# Fitting an antibody to a PepSY domain

The site on this PepSY domain-containing protein from Paracoccaceae poses a mixed chemical problem. A helix rich in charged side chains lies beside nonpolar residues and a strand, so a binder must cover greasy surface while compensating any polar groups it strips of water.

Target sequence: MKLRYIFPVALALSAGPALAERTPPAQALPLSEIVAGLEDRYDIHFIDEIEWDDDGYWEVELFTRDGAKVEIKVDPVTGKLHH

Starting antibody Fv: VH: EVQLVQSGAEVKKPGESLKISCKGSGYSFTGTFMGWVRQMPGKGLEWMGIINPGSGSTRYSPSFQGQVTISADKSISTAYLQWSSLKASDTAMYYCARDNDEGIFAGTLPYWGQGTLVTVSS VL: QSVLTQPPSVSGAPGQRVTISCTGSSSNGGNVKVVHWYQQLPGTAPKLLIYGNNERFSGVPDRFSGSKSGTSASLAITGLQSEDEADYYCQSRDRRTRQPVFGGGTKLTVL

Co-folded model of the target and the binder:
């Protein structure tokens, strides 16, 4: 009878999904590998900005040695580009 | 239409040099990676290496580093694979393949050349 | 030792479903995050089928599909046809070398 008045708290489940949406997922590549892929793809002079987007991408702004500006979103798990 | 046209088949002797070509058309040659793949007779596909034709930068698979030279001439939209001294074990089909500009990593290869058969007979 | 392991062969009857596995070796430090699949018909260059684990390349029929779970990926072919008889290769990135790597290939025989 007394156990019917105890309300268990499901604390662990509510925190996990919110953290995944605000940070890269557990399956994401290390940022160092993302940068290595960018260096392989582009003739980089410098990277001006790398920012984690709440939509779940790395937002990247870089400049090539010939002066072109590149603005892209990078999927942290696959490396897929979104322009 | 994207096309990769490779140079014709080669019959060579051990110790000879060779340079085979892959001409790209229908796309921005300098805007995409070009890769090379070996397939020995009856065997699987082996990644050899890649070039960024815009910068000339190359990256080789470890087993091919120092064994071949990858280069490009962007003025004629052509990539090259070169040996300074062929071995009988270099007998294989060689493909060029264009990387796709859909990811930061090389290896998405939607377009392939027809292949260049290299036969090195002792 | 291959970074990506595929069965050497699989077979199926016309109209059946087959799957081809591609498993990354943890002993090589490789992590199979993104897998691509290629078909090589006899006497031809390889053709891209599936990229980014599960995306069909343009013109690839719906009966070809890809999936990934952990260090393993799978190509599924439904409604088998005699023209599906070919070699199939998975491809991923070896994180230690930063280079693409192919699996050993799987010969599909249509009975």
């Amino acid at each position: 009878m007394k156990l019917r008045y105890i309300f268990p708290v499901a604390l662990a489940l509510s925190a996990g999904p919110a953290l995944a949406e605000r940070t890269p997922p557990a399956q994401a590549l290390p940022l160092s590998e993302i940068v290595a892929g960018l260096e392989d793809r582009y003739d980089i002079h410098f990277i001006d900005e790398i920012e984690w987007d709440d939509d779940g991408y790395w937002e990247v702004e870089l400049f090539t040695r010939d002066g072109a500006k590149v603005e892209i979103k990078v999927d942290p798990v696959t490396g897929k580009l979104h322009h | 239409e994207v096309q990769l046209v490779q140079s014709g088949a080669e019959v060579k002797k051990p110790g000879e040099s060779l340079k085979i070509s892959c001409k790209g058309s229908g796309y921005s040659f300098t805007g995409t990676f070009m890769g090379w793949v070996r397939q020995m007779p009856g065997k699987g596909l082996e990644w050899m290496g890649i070039i960024n034709p815009g910068s000339g930068s190359t990256r080789y698979s470890p087993s091919f580093q120092g064994q071949v030279t990858i280069s490009a001439d962007k003025s004629i939209s052509t990539a090259y694979l070169q040996w300074s001294s062929l071995k009988a074990s270099d007998t294989a089909m060689y493909y060029c393949a264009r990387d796709n500009d859909e990811g930061i990593f090389a290896g998405t290869l939607p377009y392939w050349g027809q292949g260049t058969l290299v036969t090195v007979s002792s | 030792q291959s970074v990506l392991t595929q069965p050497p062969s699989v077979s199926g009857a016309p109209g059946q479903r087959v799957t081809i596995s591609c498993t990354g070796s943890s002993s090589n430090g490789g992590n199979v995050k993104v897998v691509h699949w290629y078909q090589q018909l006899p006497g031809t260059a390889p053709k891209l089928l599936i990229y980014g684990n599960n995306e069909r390349f343009s013109g690839v029929p719906d009966r070809f599909s890809g999936s990934k779970s952990g260090t393993s990926a799978s190509l599924a072919i439904t409604g088998l046809q005699s023209e599906d008889e070919a070699d199939y290769y998975c491809q991923s990135r070896d994180r230690r070398t930063r280079q693409p790597v192919f699996g050993g290939g799987t010969k599909l025989t249509v009975l």

All structures and binding changes here are computed by a model, not measured. H: and L: mark the antibody's heavy and light chains, each numbered sequentially, and unprefixed residues belong to the target. Each candidate is built on, and compared with, the best design so far.

## H:F33->H and H:D99->K

This pair is predicted to be very harmful. H:F33 in CDR-H1 rests against D40 and R41, while H:D99 in CDR-H3 forms a salt bridge with R41. Neither replacement keeps a steady contact, and the pose shifts. Lysine plausibly repels the arginine that aspartate attracts, though the lost phenylalanine packing may matter too. The starting design stays.

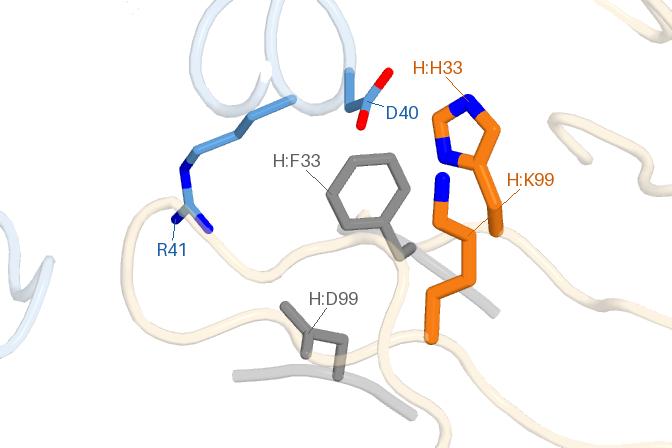
H:F33->H and H:D99->K beside D40 and R41, with old side chains gray, new ones orange and target residues blue. Each close-up shows one of several predicted models, with close polar atoms joined by dashes; a bond that most other predictions lack is treated as absent in the text.

## H:D101->E, H:F105->R, L:V34->M and L:R95->N

The prediction for these substitutions is severe harm, and they are dropped. Originally, H:F105 in CDR-H3 covers L29, G37 and G79, L:V34 in CDR-L1 meets T78, and L:R95 in CDR-L3 pairs with E33. H:D101 only grazes the target. The candidate cannot be placed reliably, so a cost from charging a nonpolar contact or removing the salt bridge remains conjecture.

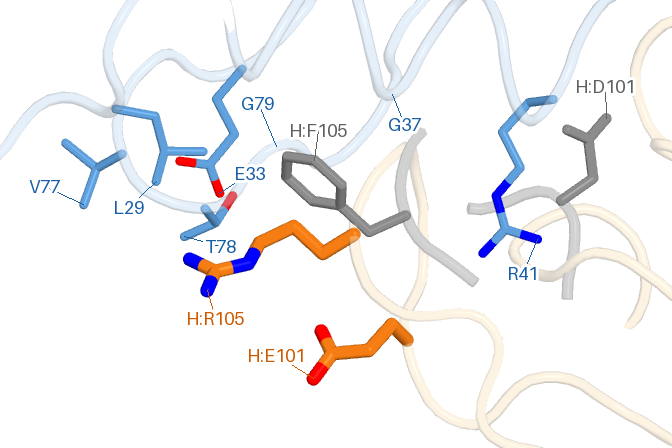
H:F105->R and H:D101->E with L29, E33, G37, R41 and V77 to G79.

## H:E102->S, H:G107->Y and L:V32->G

Together these are predicted to be strongly harmful, and the candidate is discarded. Of the original residues, only H:E102 in CDR-H3 has a steady contact, a backbone hydrogen bond with L81 that serine could in principle keep. Adding and removing glycines may alter loop shape, but no dependable pose emerges and the contacts leave the result unexplained.

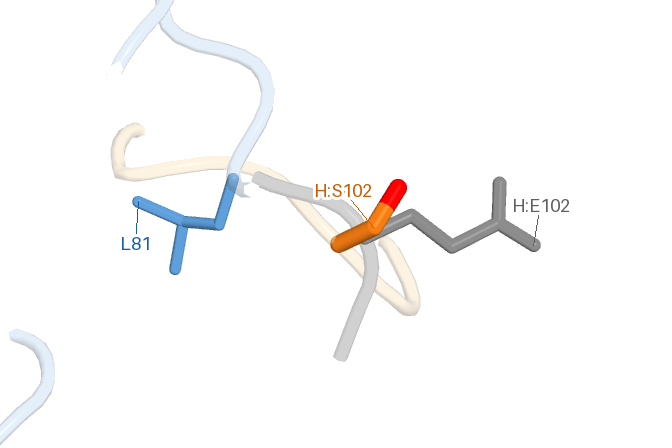
H:E102->S beside L81.

## H:F33->Y and H:I104->L

These conservative substitutions are predicted to be harmful and are not kept. H:I104 in CDR-H3 sits among I34, G37, L38, V74, G79 and L81. Leucine preserves most of this, including the backbone bond to G79, but stops packing against that glycine. H:Y33 keeps R41 and loses D40, and the H:D99 salt bridge disappears. Either change of shape could disturb a close fit.

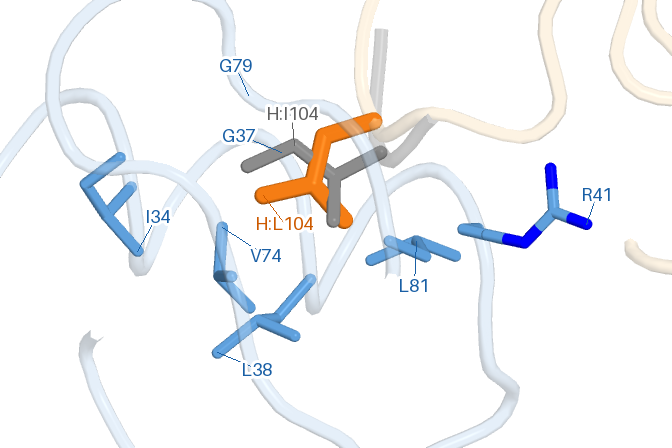
H:I104->L among I34, G37, L38, R41, V74, G79 and L81.

## H:N100->D and L:K33->Y

This candidate is predicted to be harmless but brings no gain, so the starting design remains. Position H:100 in CDR-H3 has no steady contact in either form. In CDR-L1, tyrosine retains lysine's packing against L29 but gives up its hydrogen bond to the Q27 backbone, suggesting that this bond contributes little.

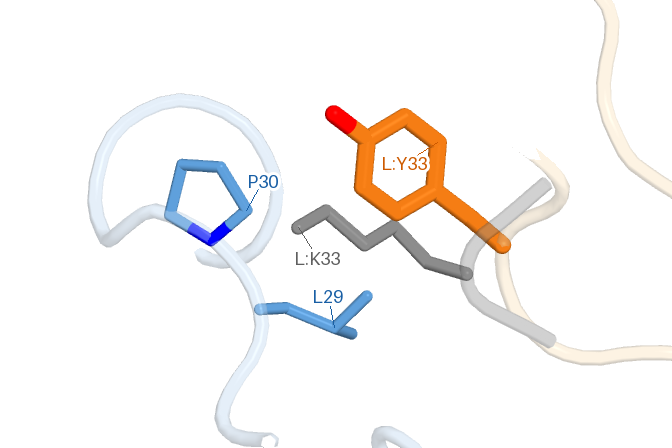
L:K33->Y near L29 and P30, with the old binder laid onto the new pose.

## H:D99->E, H:F105->D and L:V34->Y

These three are predicted to be very harmful and are rejected. The original residues engage R41, the L29 patch and T78 respectively, but the candidate has no trustworthy pose. Burying aspartate where phenylalanine covers nonpolar surface is probably costly, although the two enlarged side chains could also interfere.

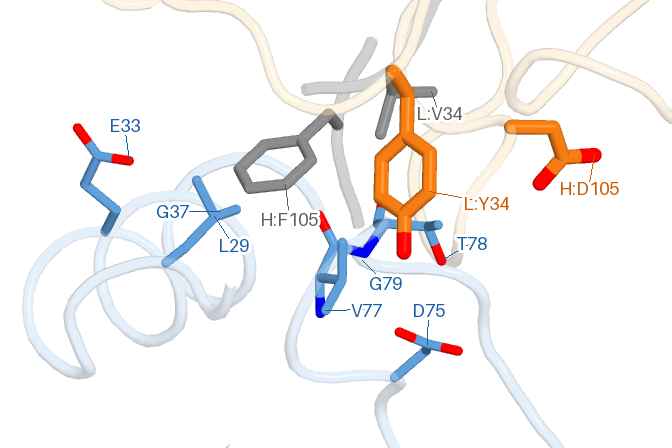
H:F105->D and L:V34->Y near L29, G37, T78 and G79, with the variant laid onto the earlier pose.

## L:K33->R and L:R95->G

The model finds this combination very harmful, and it is set aside. L:R33 still lies against L29, without the Q27 bond. Glycine at L:95 removes both the packing and the salt bridge with E33. Since the L:Y33 candidate loses the Q27 bond at no apparent cost, the lost E33 contact is the likelier cause.

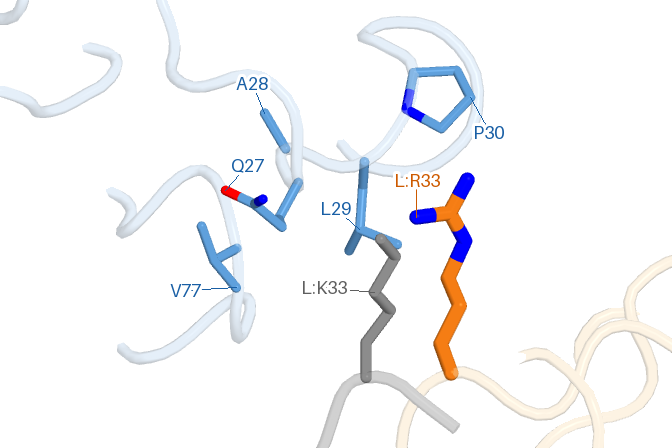
L:K33->R near Q27, A28, L29, P30 and V77.

## H:G103->L and H:I104->T

This CDR-H3 pair is predicted to be harmful and is left behind. Leucine keeps glycine's backbone bond to R41 and reaches K80. Threonine adds a hydrogen bond to G79 but loses I34, V74 and L81. A smaller, polar side chain probably fills this hydrophobic pocket poorly.

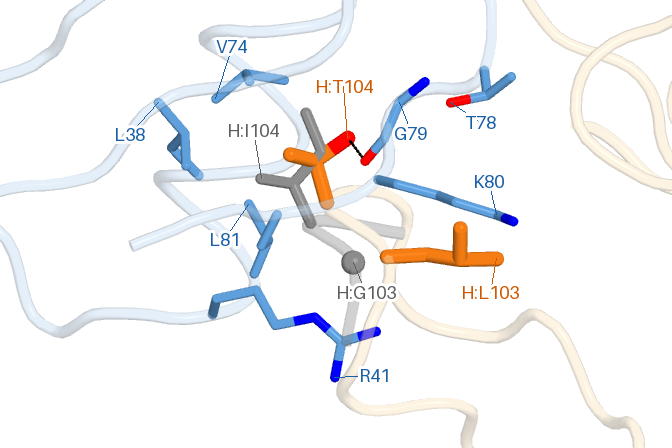
H:I104->T and H:G103->L with L38, R41, V74 and T78 to L81.

## H:D101->P, H:G103->Y and H:A106->V

These CDR-H3 substitutions are predicted to be helpful, and all are carried forward. H:Y103 retains the backbone bond to R41 while lying across T78, G79 and K80. H:P101 and H:V106 only brush the target, but the backbones of H:N100 and H:F105 now bond to R41 as well. Broader coverage and a stiffer loop may outweigh the contacts lost by H:F33, H:N52 and H:S55.

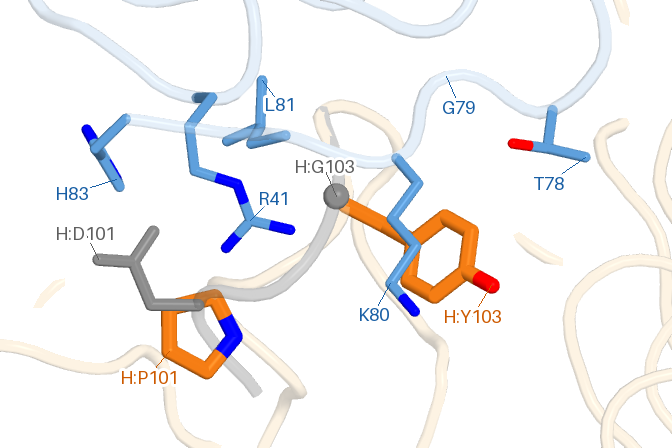
H:G103->Y and H:D101->P with R41, T78 to L81 and H83.

## H:Y103->W, H:F105->K and L:V34->Y

Severe harm is predicted here, so the best design so far is unchanged. The replaced residues together cover L29, part of the helix and T78 to K80, and their successors cannot be placed with confidence. Charge at H:105 is again a suspect, as is added bulk at the other two positions.

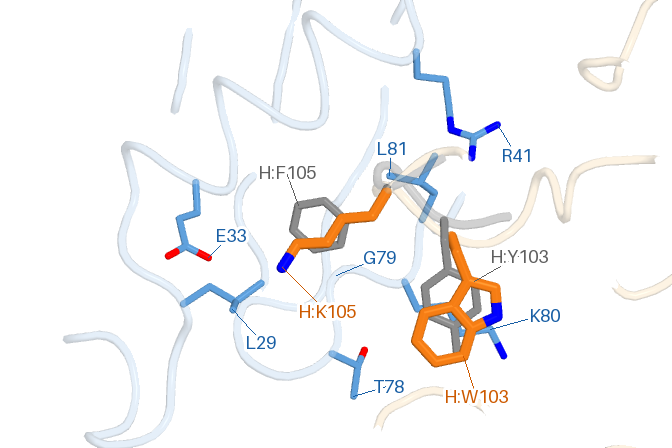
H:F105->K and H:Y103->W with L29, E33, R41 and T78 to L81.

## L:V32->G and L:E55->N

This pair is predicted to be helpful and joins the best design so far. In CDR-L2, L:55 trades a salt bridge with K80 for packing against T78. In CDR-L1, glycine skims P30 and E33 where valine has no steady contact, and both L:K33 and L:V34 now engage E33. Glycine may let that loop settle closer, though the two effects cannot be separated.

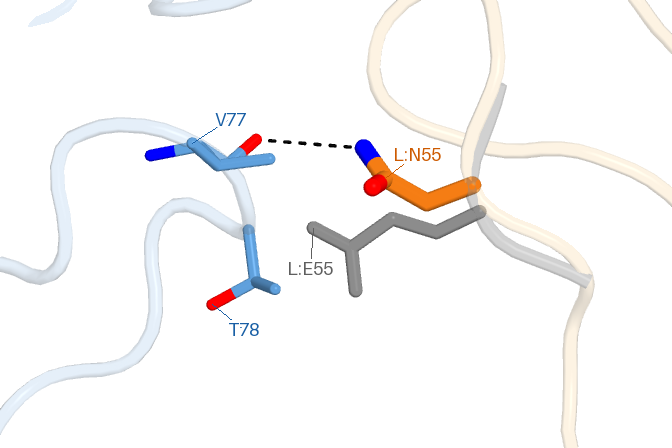
L:E55->N beside V77 and T78, with the old binder laid onto the new pose.

## H:F33->V, H:E102->D, H:F105->Y and L:R93->I

The four are predicted to be harmful and are dropped. L:R93 in CDR-L3 now pairs with D40, which isoleucine cannot do. H:Y105 keeps L29 and bonds to E33 but leaves T78 and G79, and the pose shifts. H:D102 preserves the L81 bond and H:33 stays marginal, so the lost salt bridge and altered ring contacts seem the likelier costs.

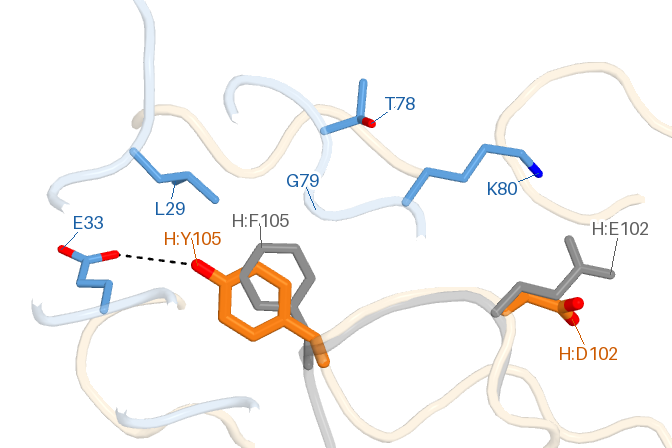
H:F105->Y and H:E102->D with L29, E33 and T78 to K80.

## H:R59->Y and L:R98->N

These substitutions are predicted to be harmless, without benefit, and are not adopted. H:59 in CDR-H2 loses its bond to the D40 backbone, while L:98 in CDR-L3 exchanges a salt bridge with E39 for a hydrogen bond to D40. Either the new bond compensates or these arginines may contribute little.

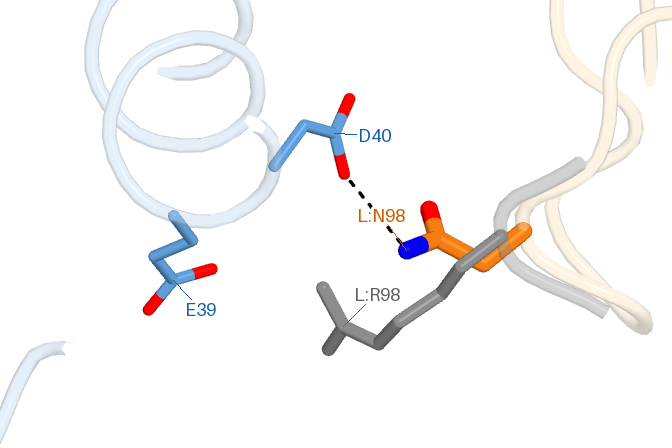
L:R98->N beside E39 and D40.

## H:T32->A, H:G107->Y, L:K33->R and L:N54->I

This set is predicted to be helpful and is carried forward. Two previously unengaged positions gain contacts: H:Y107 in CDR-H3 rests on D40, and L:I54 in CDR-L2 meets Q27 and V77. This added coverage plausibly offsets the E33 salt bridge lost at L:33. H:32 in CDR-H1 stays out of steady contact. Both H:G107->Y and L:V32->G now belong to improved designs, which casts suspicion on their earlier companion H:E102->S, although the surroundings differ.

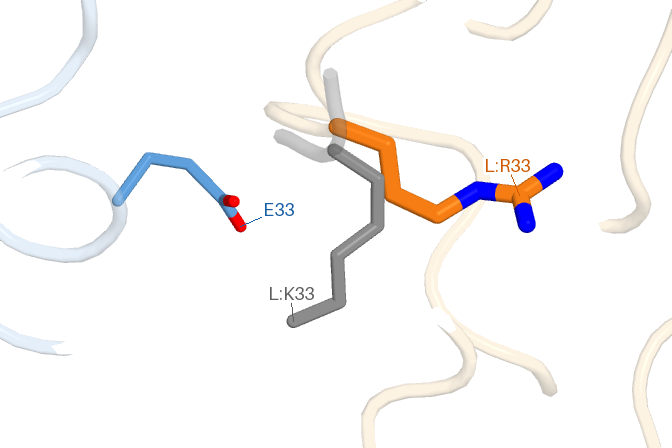
L:K33->R beside E33.

## L:N55->W and L:R93->V

The prediction for this pair is harmful, and it is not kept. Tryptophan repeats asparagine's contacts with V77 and T78, while valine abandons the salt bridge to D40. L:R33 picks up D40, but other contacts vanish, including the pairing of H:E102 with K80. Losing L:R93 is again a plausible cost, and tryptophan's bulk may add to it.

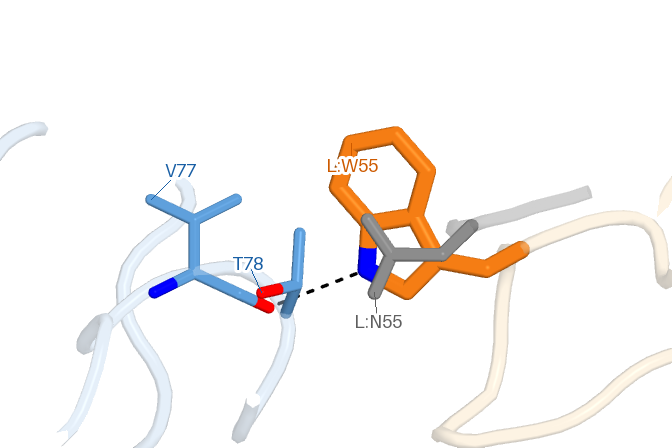
L:N55->W beside V77 and T78.

## What this target wants from a binder

The best design overall carries H:T32->A, H:D101->P, H:G103->Y, H:A106->V, H:G107->Y, L:V32->G, L:K33->R, L:N54->I and L:E55->N. It is predicted to bind far better than the start, through a confidently modelled interface.

Final antibody Fv: VH: EVQLVQSGAEVKKPGESLKISCKGSGYSFTGAFMGWVRQMPGKGLEWMGIINPGSGSTRYSPSFQGQVTISADKSISTAYLQWSSLKASDTAMYYCARDNPEYIFVYTLPYWGQGTLVTVSS VL: QSVLTQPPSVSGAPGQRVTISCTGSSSNGGNGRVVHWYQQLPGTAPKLLIYGNINRFSGVPDRFSGSKSGTSASLAITGLQSEDEADYYCQSRDRRTRQPVFGGGTKLTVL

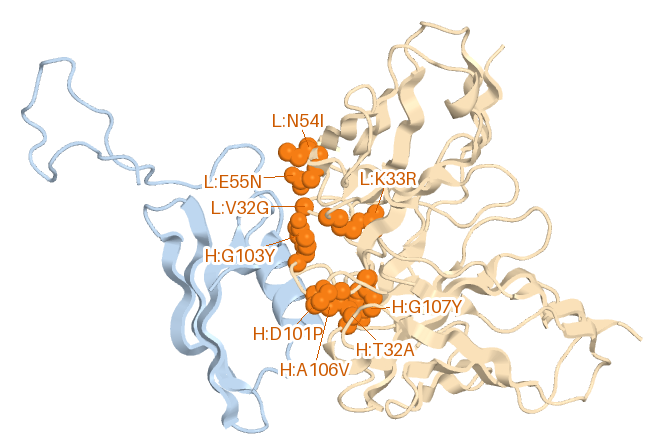
The final complex, with the target pale blue, the binder pale orange and side chains that differ from the start as orange spheres.

The predictions favor a hydrophobic CDR-H3 core: isoleucine at H:104 between helix and strand, phenylalanine at H:105 over L29, and tyrosine at H:103 across T78 to K80. Backbone bonds from H:102 and H:104 fasten this loop to the strand. Around it they favor complementary charges, with H:D99 facing R41, H:E102 facing K80 and L:R93 facing D40. Uncharged packing at the edges, from H:V106, H:Y107, L:I54 and L:N55, accompanies the gains.

They disfavor charge at H:105, a small polar residue at H:104, a positive residue at H:99, and loss of the arginines at L:93 or L:95. Because every candidate combines substitutions, each of these preferences remains an inference.